Mutating a minibinder against an RTX toxin-activating acyltransferase

The target was the RTX toxin-activating lysine-acyltransferase from Burkholderiales.

Target sequence: MHTTHHLQAPQLTGQANRIGEAFGAAVWLWMQVPRHRQLSIKNLEKRLLEPIRQGQYVLVCTGKHNQQRDPVALLLYACLNAQAESRFIKDPSTPLAPADWRSGDRLWLIDWVSPFGQSLQLRHRMLELFARQTARSLRRRPEWSSSRVKTWLGDTCSGDAAKAWWAERPILSGPRSTPSLPCASPWAATVPAELLHHGMHGSTFA

Starting binder: MDDDFDPSDPEEAYRRALRLLREAAANSPDPALRERAQRLLDYLQPGLRVYLDADGEFEVDQPIREPPQ

Modelled complex:
Amino acid sequence: MHTTHHLQAPQLTGQANRIGEAFGAAVWLWMQVPRHRQLSIKNLEKRLLEPIRQGQYVLVCTGKHNQQRDPVALLLYACLNAQAESRFIKDPSTPLAPADWRSGDRLWLIDWVSPFGQSLQLRHRMLELFARQTARSLRRRPEWSSSRVKTWLGDTCSGDAAKAWWAERPILSGPRSTPSLPCASPWAATVPAELLHHGMHGSTFA
Amino acid sequence: MDDDFDPSDPEEAYRRALRLLREAAANSPDPALRERAQRLLDYLQPGLRVYLDADGEFEVDQPIREPPQ
């Protein structure tokens, strides 16, 4: 059996899924996890369809050589400005506005599902895909007094480059964030047409 | 107190993070983990915390300060 992971990432590879196909696969994956299963169809417009329309996703499929490919994981990611980042940290249960998804250069992993396992292998594929990038994600646990922001380094993003990058992009103060952290272990992601390589040197495209 | 990061803990947390990452960078049988641990050592600074996640990979995070009222 020759099983491989095939990545569909419109903003990274230039390969665009038909929106209906990507949305159908994404809904299929989200139905497999409890935190998404109770959502109504109306909730999916801003939470799932909007990032798919903007190409702010990585869909992972697997299958045998030259055969049907099954969806196995989905990453939603955003490139936030400071204000959108602050709003997301304060209230991650509110969907990002359409303008937020590509509002700036702070790479955020918004949601990750891999309901059929292989999370470590898939994490490594994401770190390889976005090798020169660094990203943030939101973490919350019941024992913590507040949310935490996890930092992700792509396979070739140096620790020094990431340190310099985020030093210029501090998290701004704001209202206390909500406790919900639905993302599993997401990886770095990027908007390829807008970002330079070499560990996020802080060049701005906006 | 309900957390373990009292004033003496930030330096202790930092020393423990250094020890953990240095051990992994030197001794892990997985070369990819050695490389990632080294990159995290280069990223590490006081105020960050390090721990293993559910997949056996290192996580680095920072607490979010309470916003002003």

All structures and binding effects described here were computed rather than measured.

1. The first mutant carried glutamine in place of Asp53 and alanine in place of Val60. Asp53, on the binder's first strand, formed a salt bridge with target Arg123, while Val60, on the second, made a backbone hydrogen bond with target Thr151. According to the prediction, the mutant held the target far worse than the starting baseline. No reliable pose emerged. Losing the charge pair may have contributed, but the two effects could not be separated.

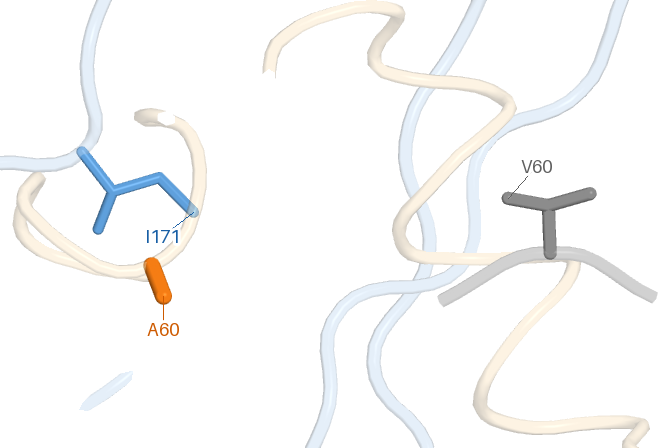
Alanine in place of Val60, overlaid on the baseline pose near Ile171, with the old side chain gray, the new one orange and target residues blue. In every panel, a dashed line is a polar contact in that particular model; only those that persist from model to model count as bonds in the text.

2. Alanine in place of Val60 was next paired with phenylalanine in place of Leu44, a loop residue that grazed target Lys163. The model reported severely impaired binding and no dependable complex. Suspicion fell on the shared alanine, although it had not been tested alone.

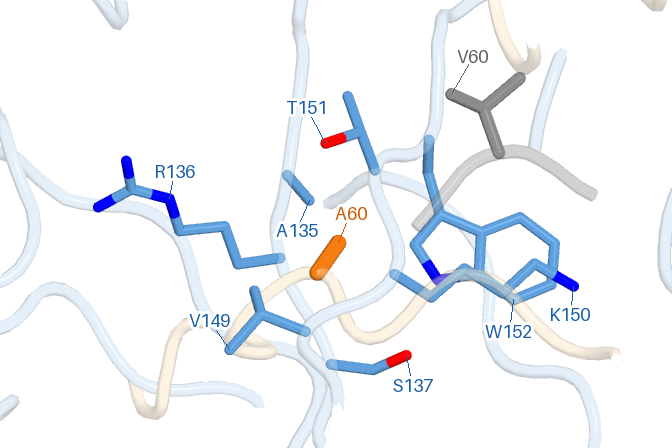
Alanine in place of Val60, overlaid on the baseline pose near target Val149, Lys150 and Thr151.

3. Leucine in place of Val60, the backbone partner of target Thr151, was the only mutation here. The model expected binding to fall steeply, and the pose became uncertain. Leucine can make the same backbone bond, so the contacts did not explain this. Valine's compact, β-branched side chain may have suited the strand better than either leucine or alanine.

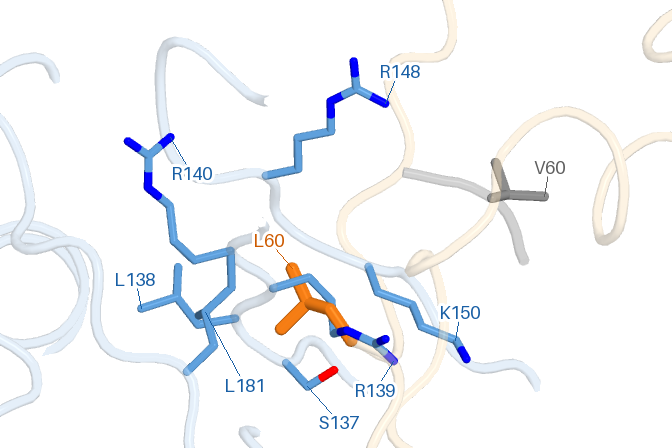
Leucine in place of Val60, overlaid on the baseline pose near target Arg139, Arg148 and Lys150.

4. This mutant combined methionine in place of Val60 with asparagine in place of Tyr43. From the binder's second helix, Tyr43 hydrogen-bonded to target Thr151 and lay against Thr151, Gly159, Ala162, Lys163 and Trp166. Relative to the baseline, predicted binding was much weaker, with no credible pose. Small, polar asparagine probably could not cover the ring's footprint, though losing Val60 might have been enough.

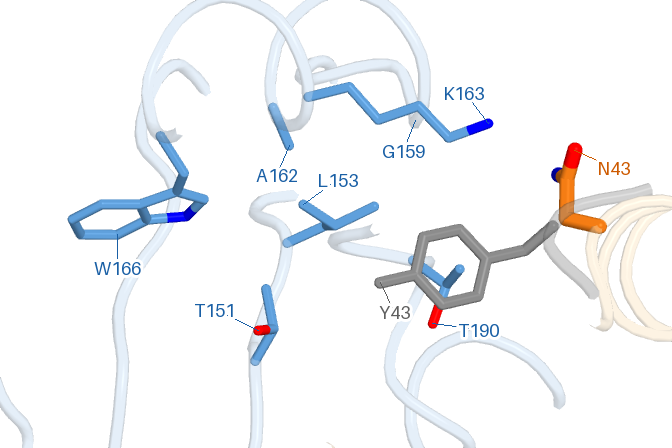
Asparagine in place of Tyr43, with target Thr151, Ala162, Lys163 and Trp166.

5. Lysine in place of Tyr43 accompanied aspartate in place of Glu57, a second-strand residue that touched target Leu120 and Arg123 and hydrogen-bonded to His124. Against the baseline, the mutant lost heavily on predicted affinity. It had no well-defined placement. Lysine would bring positive charge to a largely nonpolar patch beside target Lys163, and aspartate would have less reach, so either could have been responsible.

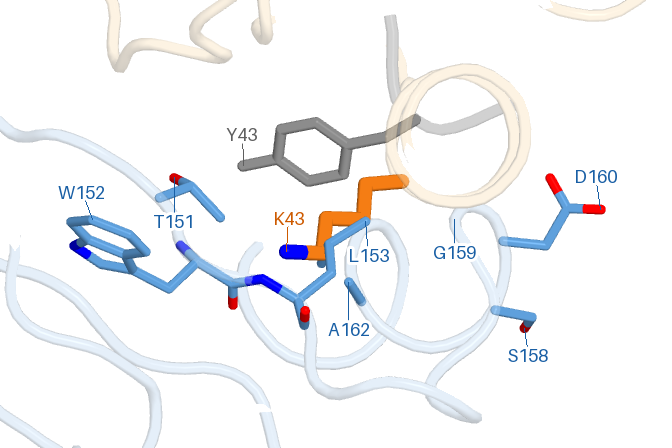
Lysine in place of Tyr43, overlaid on the baseline pose near target Thr151, Leu153 and Ala162.

6. The next mutant had leucine in place of Phe5, a loop residue without lasting target contact, and phenylalanine in place of Tyr43. The model suggested that it might well bind more avidly, and it became the baseline. Phe43 kept the ring's packing partners without the hydrogen bond, suggesting that the hydroxyl was dispensable. As the pose shifted, binder Gln45 met target Lys163, binder Tyr51 engaged target Arg148, and binder Arg49 no longer sat close to that like charge. Leu5 stayed clear of the target, but neither mutation could be credited alone.

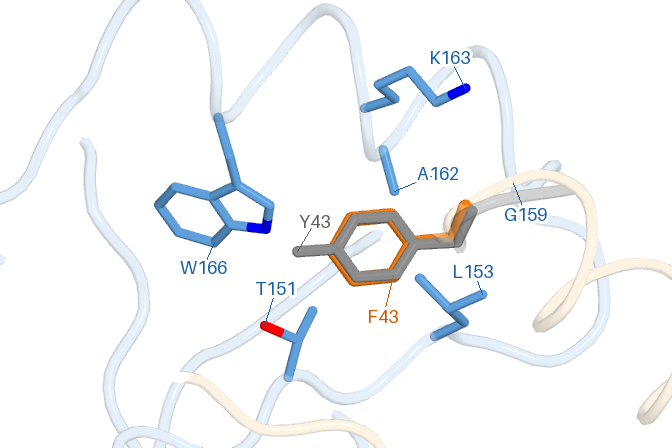
Phenylalanine in place of Tyr43, with target Thr151, Gly159, Ala162, Lys163 and Trp166.

7. Leucine was tried in place of Gln45, the loop residue now resting against target Lys163. According to the prediction, this made the binder worse at holding the target. Leu45 retained the contact, and binder Ile64 gained one with target Arg148, so the contacts gave no clear explanation. A polar amide may have been more comfortable beside the charged lysine.

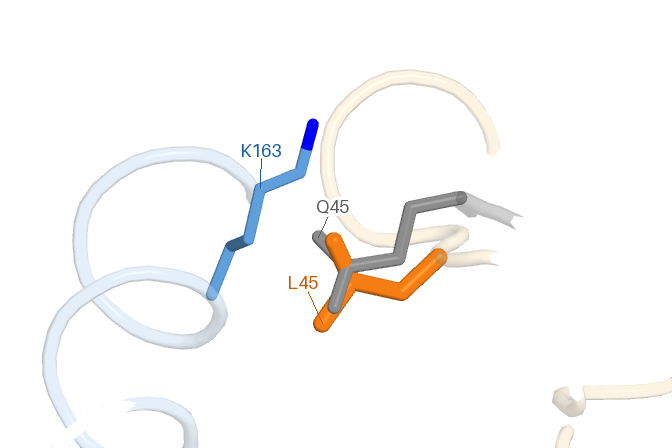
Leucine in place of Gln45, beside target Lys163.

8. This mutant had asparagine in place of Arg39 and alanine in place of Tyr51. Arg39 reached from the second helix to hydrogen-bond with the backbone of target Gly154, Asp155 and Cys157. Tyr51, on the first strand, packed against and hydrogen-bonded to target Arg148. The calculation indicated badly impaired binding, without a trustworthy pose. Both replacements were probably too short to preserve those interactions.

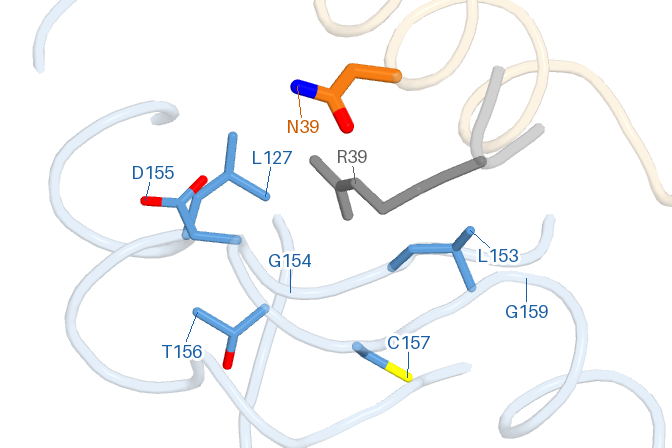
Asparagine in place of Arg39, overlaid on the baseline pose near target Gly154, Asp155 and Cys157.

9. Glutamine was introduced in place of Glu57, which lay against target Leu120 and Arg123. The model expected binding to rise, and this mutant became the baseline. Gln57 kept both contacts, while a shift in pose separated binder Tyr51 from target Arg148. The glutamate had formed no salt bridge, so a neutral side chain of similar length may have packed beside the leucine at a lower cost in shed water.

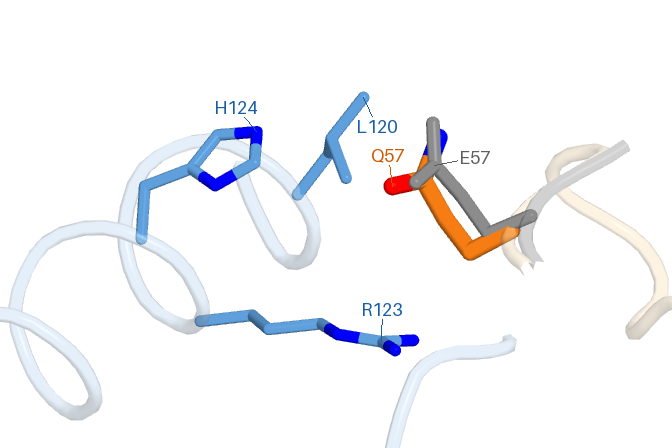
Glutamine in place of Glu57, with target Leu120, Arg123 and His124.

10. Glutamate was placed at two positions, in place of Leu44 and of Asp61. Leu44 only brushed target Lys163, whereas Asp61, on the second strand, formed salt bridges with target Arg139 and Arg148 and touched Lys150. Relative to the baseline, the mutant was predicted to bind far worse. No convincing complex was found. The longer acid at 61 may have misaligned the salt bridges, or the charge at 44 may have unsettled the binder's loop.

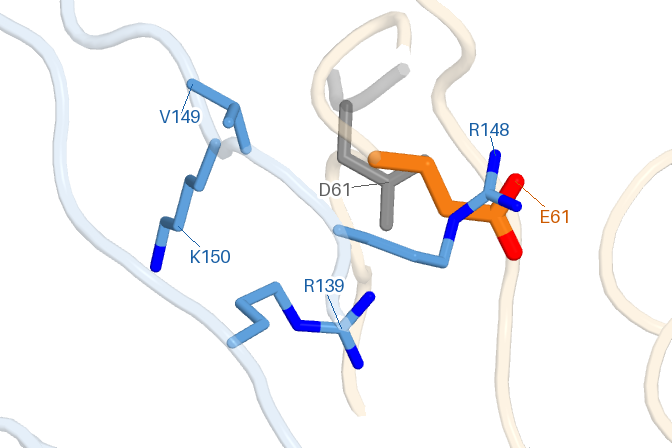
Glutamate in place of Asp61, overlaid on the baseline pose near target Arg139, Arg148 and Lys150.

11. Glycine in place of Asp42 was combined with alanine in place of Val60. Asp42, in the second helix, touched target Gly159, sat near the like charge of Asp160 and hydrogen-bonded through its backbone to Lys163. Against the baseline, the mutant lost by a wide margin on computed affinity, and its pose was unresolved. Glycine may have loosened the helix, although every earlier replacement of Val60 had fared similarly.

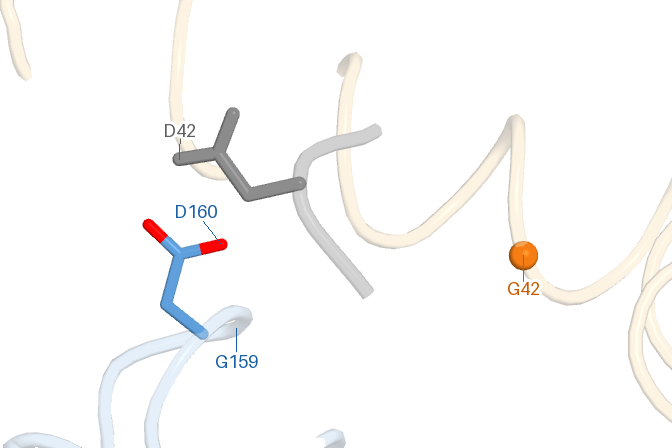
Glycine in place of Asp42, overlaid on the baseline pose near target Gly159 and Asp160.

12. This mutant carried aspartate in place of Leu5, which had no regular target partner, and lysine in place of Phe43, the ring seated against target Ala162, Lys163 and Trp166. The model suggested that it might well bind far less avidly. Again no reliable pose emerged. The result fitted a need for an aromatic ring at 43, though the aspartate's effect was unknown.

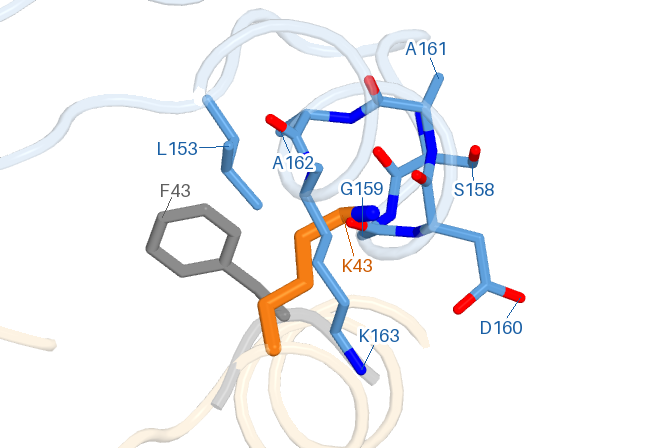
Lysine in place of Phe43, overlaid on the baseline pose near target Gly159, Ala162 and Lys163.

13. Lysine in place of Glu59 came with alanine in place of Glu66. Glu59, on the second strand, formed salt bridges with target Arg123 and Lys150, while the loop residue Glu66 skimmed target Arg176 and Ser177. According to the prediction, the mutant held the target far worse, and it could not be placed with confidence. The likelier cause was the reversal at 59, which would turn attraction into repulsion.

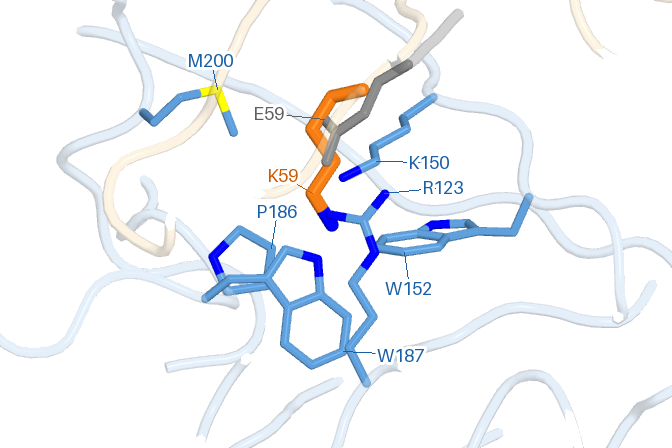
Lysine in place of Glu59, overlaid on the baseline pose near target Arg123 and Lys150.

14. Glutamate in place of Arg39 was tested alone. The arginine bonded to the backbone of target Gly154, Asp155 and Cys157 and packed against Asp155 and Ser158. Modelled binding was sharply impaired, with no dependable pose. Glutamate, like asparagine earlier, lacked arginine's long, positively charged hydrogen-bond donor, and it may also have repelled target Asp155.

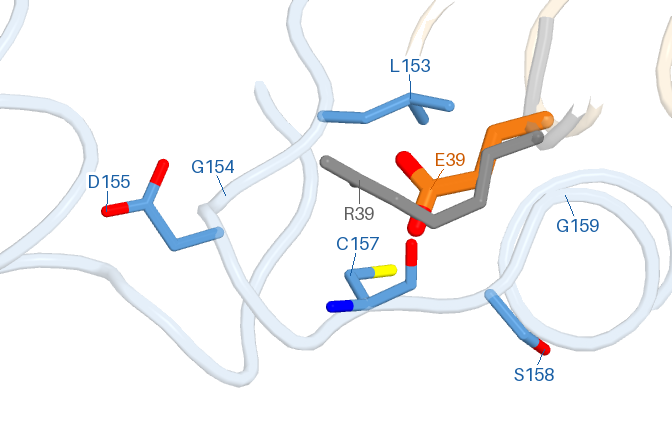
Glutamate in place of Arg39, overlaid on the baseline pose near target Gly154, Asp155 and Cys157.

15. This mutant had glutamate in place of Asp42, beside target Gly159 and Asp160, and glycine in place of Asp55, a loop residue then without persistent target contact. The model expected binding to fall markedly. In a shifted pose, Glu42 gained hydrogen bonds to the backbone of both target residues, and binder Tyr51 regained one to target Arg148. These gains did not explain the outcome. Pressing an acid against target Asp160, or making the loop more flexible, may have outweighed them.

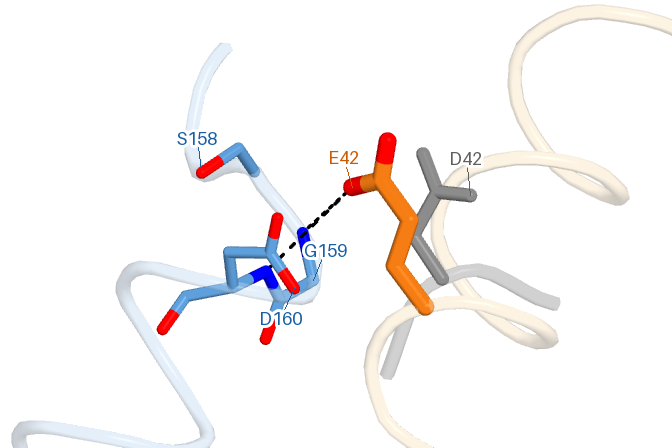
Glutamate in place of Asp42, with target Ser158, Gly159 and Asp160.

16. Glutamate in place of Leu33 accompanied phenylalanine in place of Tyr51. Leu33, in the second helix, had no sustained target contact, and Tyr51 now rested against target Arg139. Relative to the baseline, the mutant was predicted to bind better, and both mutations were kept. Phe51 preserved the arginine contact, Glu33 stayed away from the target, and a pose shift brought binder Gln62 against target Ile171. The ring apparently sufficed at 51, but the gain could not be assigned to either mutation.

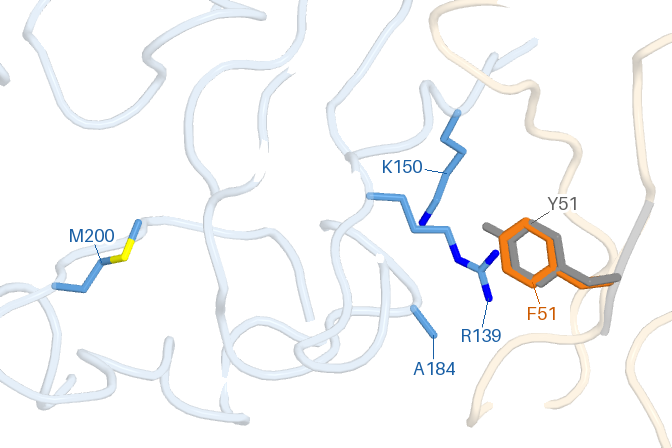
Phenylalanine in place of Tyr51, with target Arg139 and Lys150.

This last mutant was the best overall, with a confidently modelled interface and far better predicted binding than the start. It carried Leu5, Glu33, Phe43, Phe51 and Gln57.

Final binder: MDDDLDPSDPEEAYRRALRLLREAAANSPDPAERERAQRLLDFLQPGLRVFLDADGQFEVDQPIREPPQ

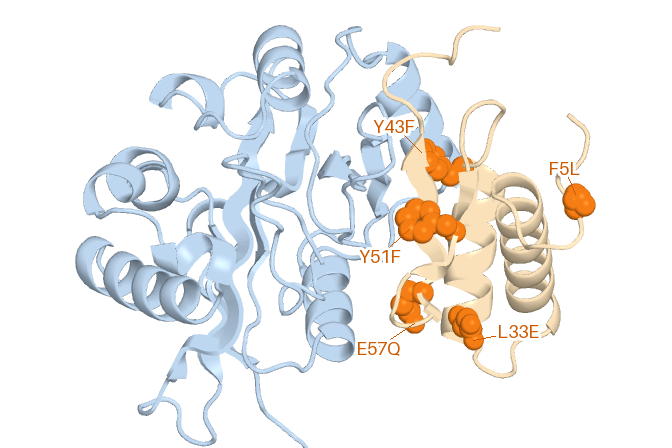
The final complex, with the target pale blue, the binder pale orange and side chains that differ from the start as orange spheres.

The predictions favored a binder that paired its second strand with target Val149 and Thr151 through the backbones of Gln62 and Val60, keeping valine at 60. From the helix, they favored arginine at 39 for the target loop around Asp155, and an aromatic ring at 43 for the patch around Ala162 and Trp166. Acids at binder positions 53, 59 and 61 complemented target Arg123, Arg139, Arg148 and Lys150. Neutral glutamine was preferred at 57, glutamine outperformed leucine at 45, and a ring at 51 lay against target Arg139.

The clearest changes to avoid, each tested alone, were leucine at 60, glutamate at 39 and, less severely, leucine at 45. Paired mutations also cautioned against losing the ring at 43, reversing the charge at 59, or lengthening the acids at 42 and 61.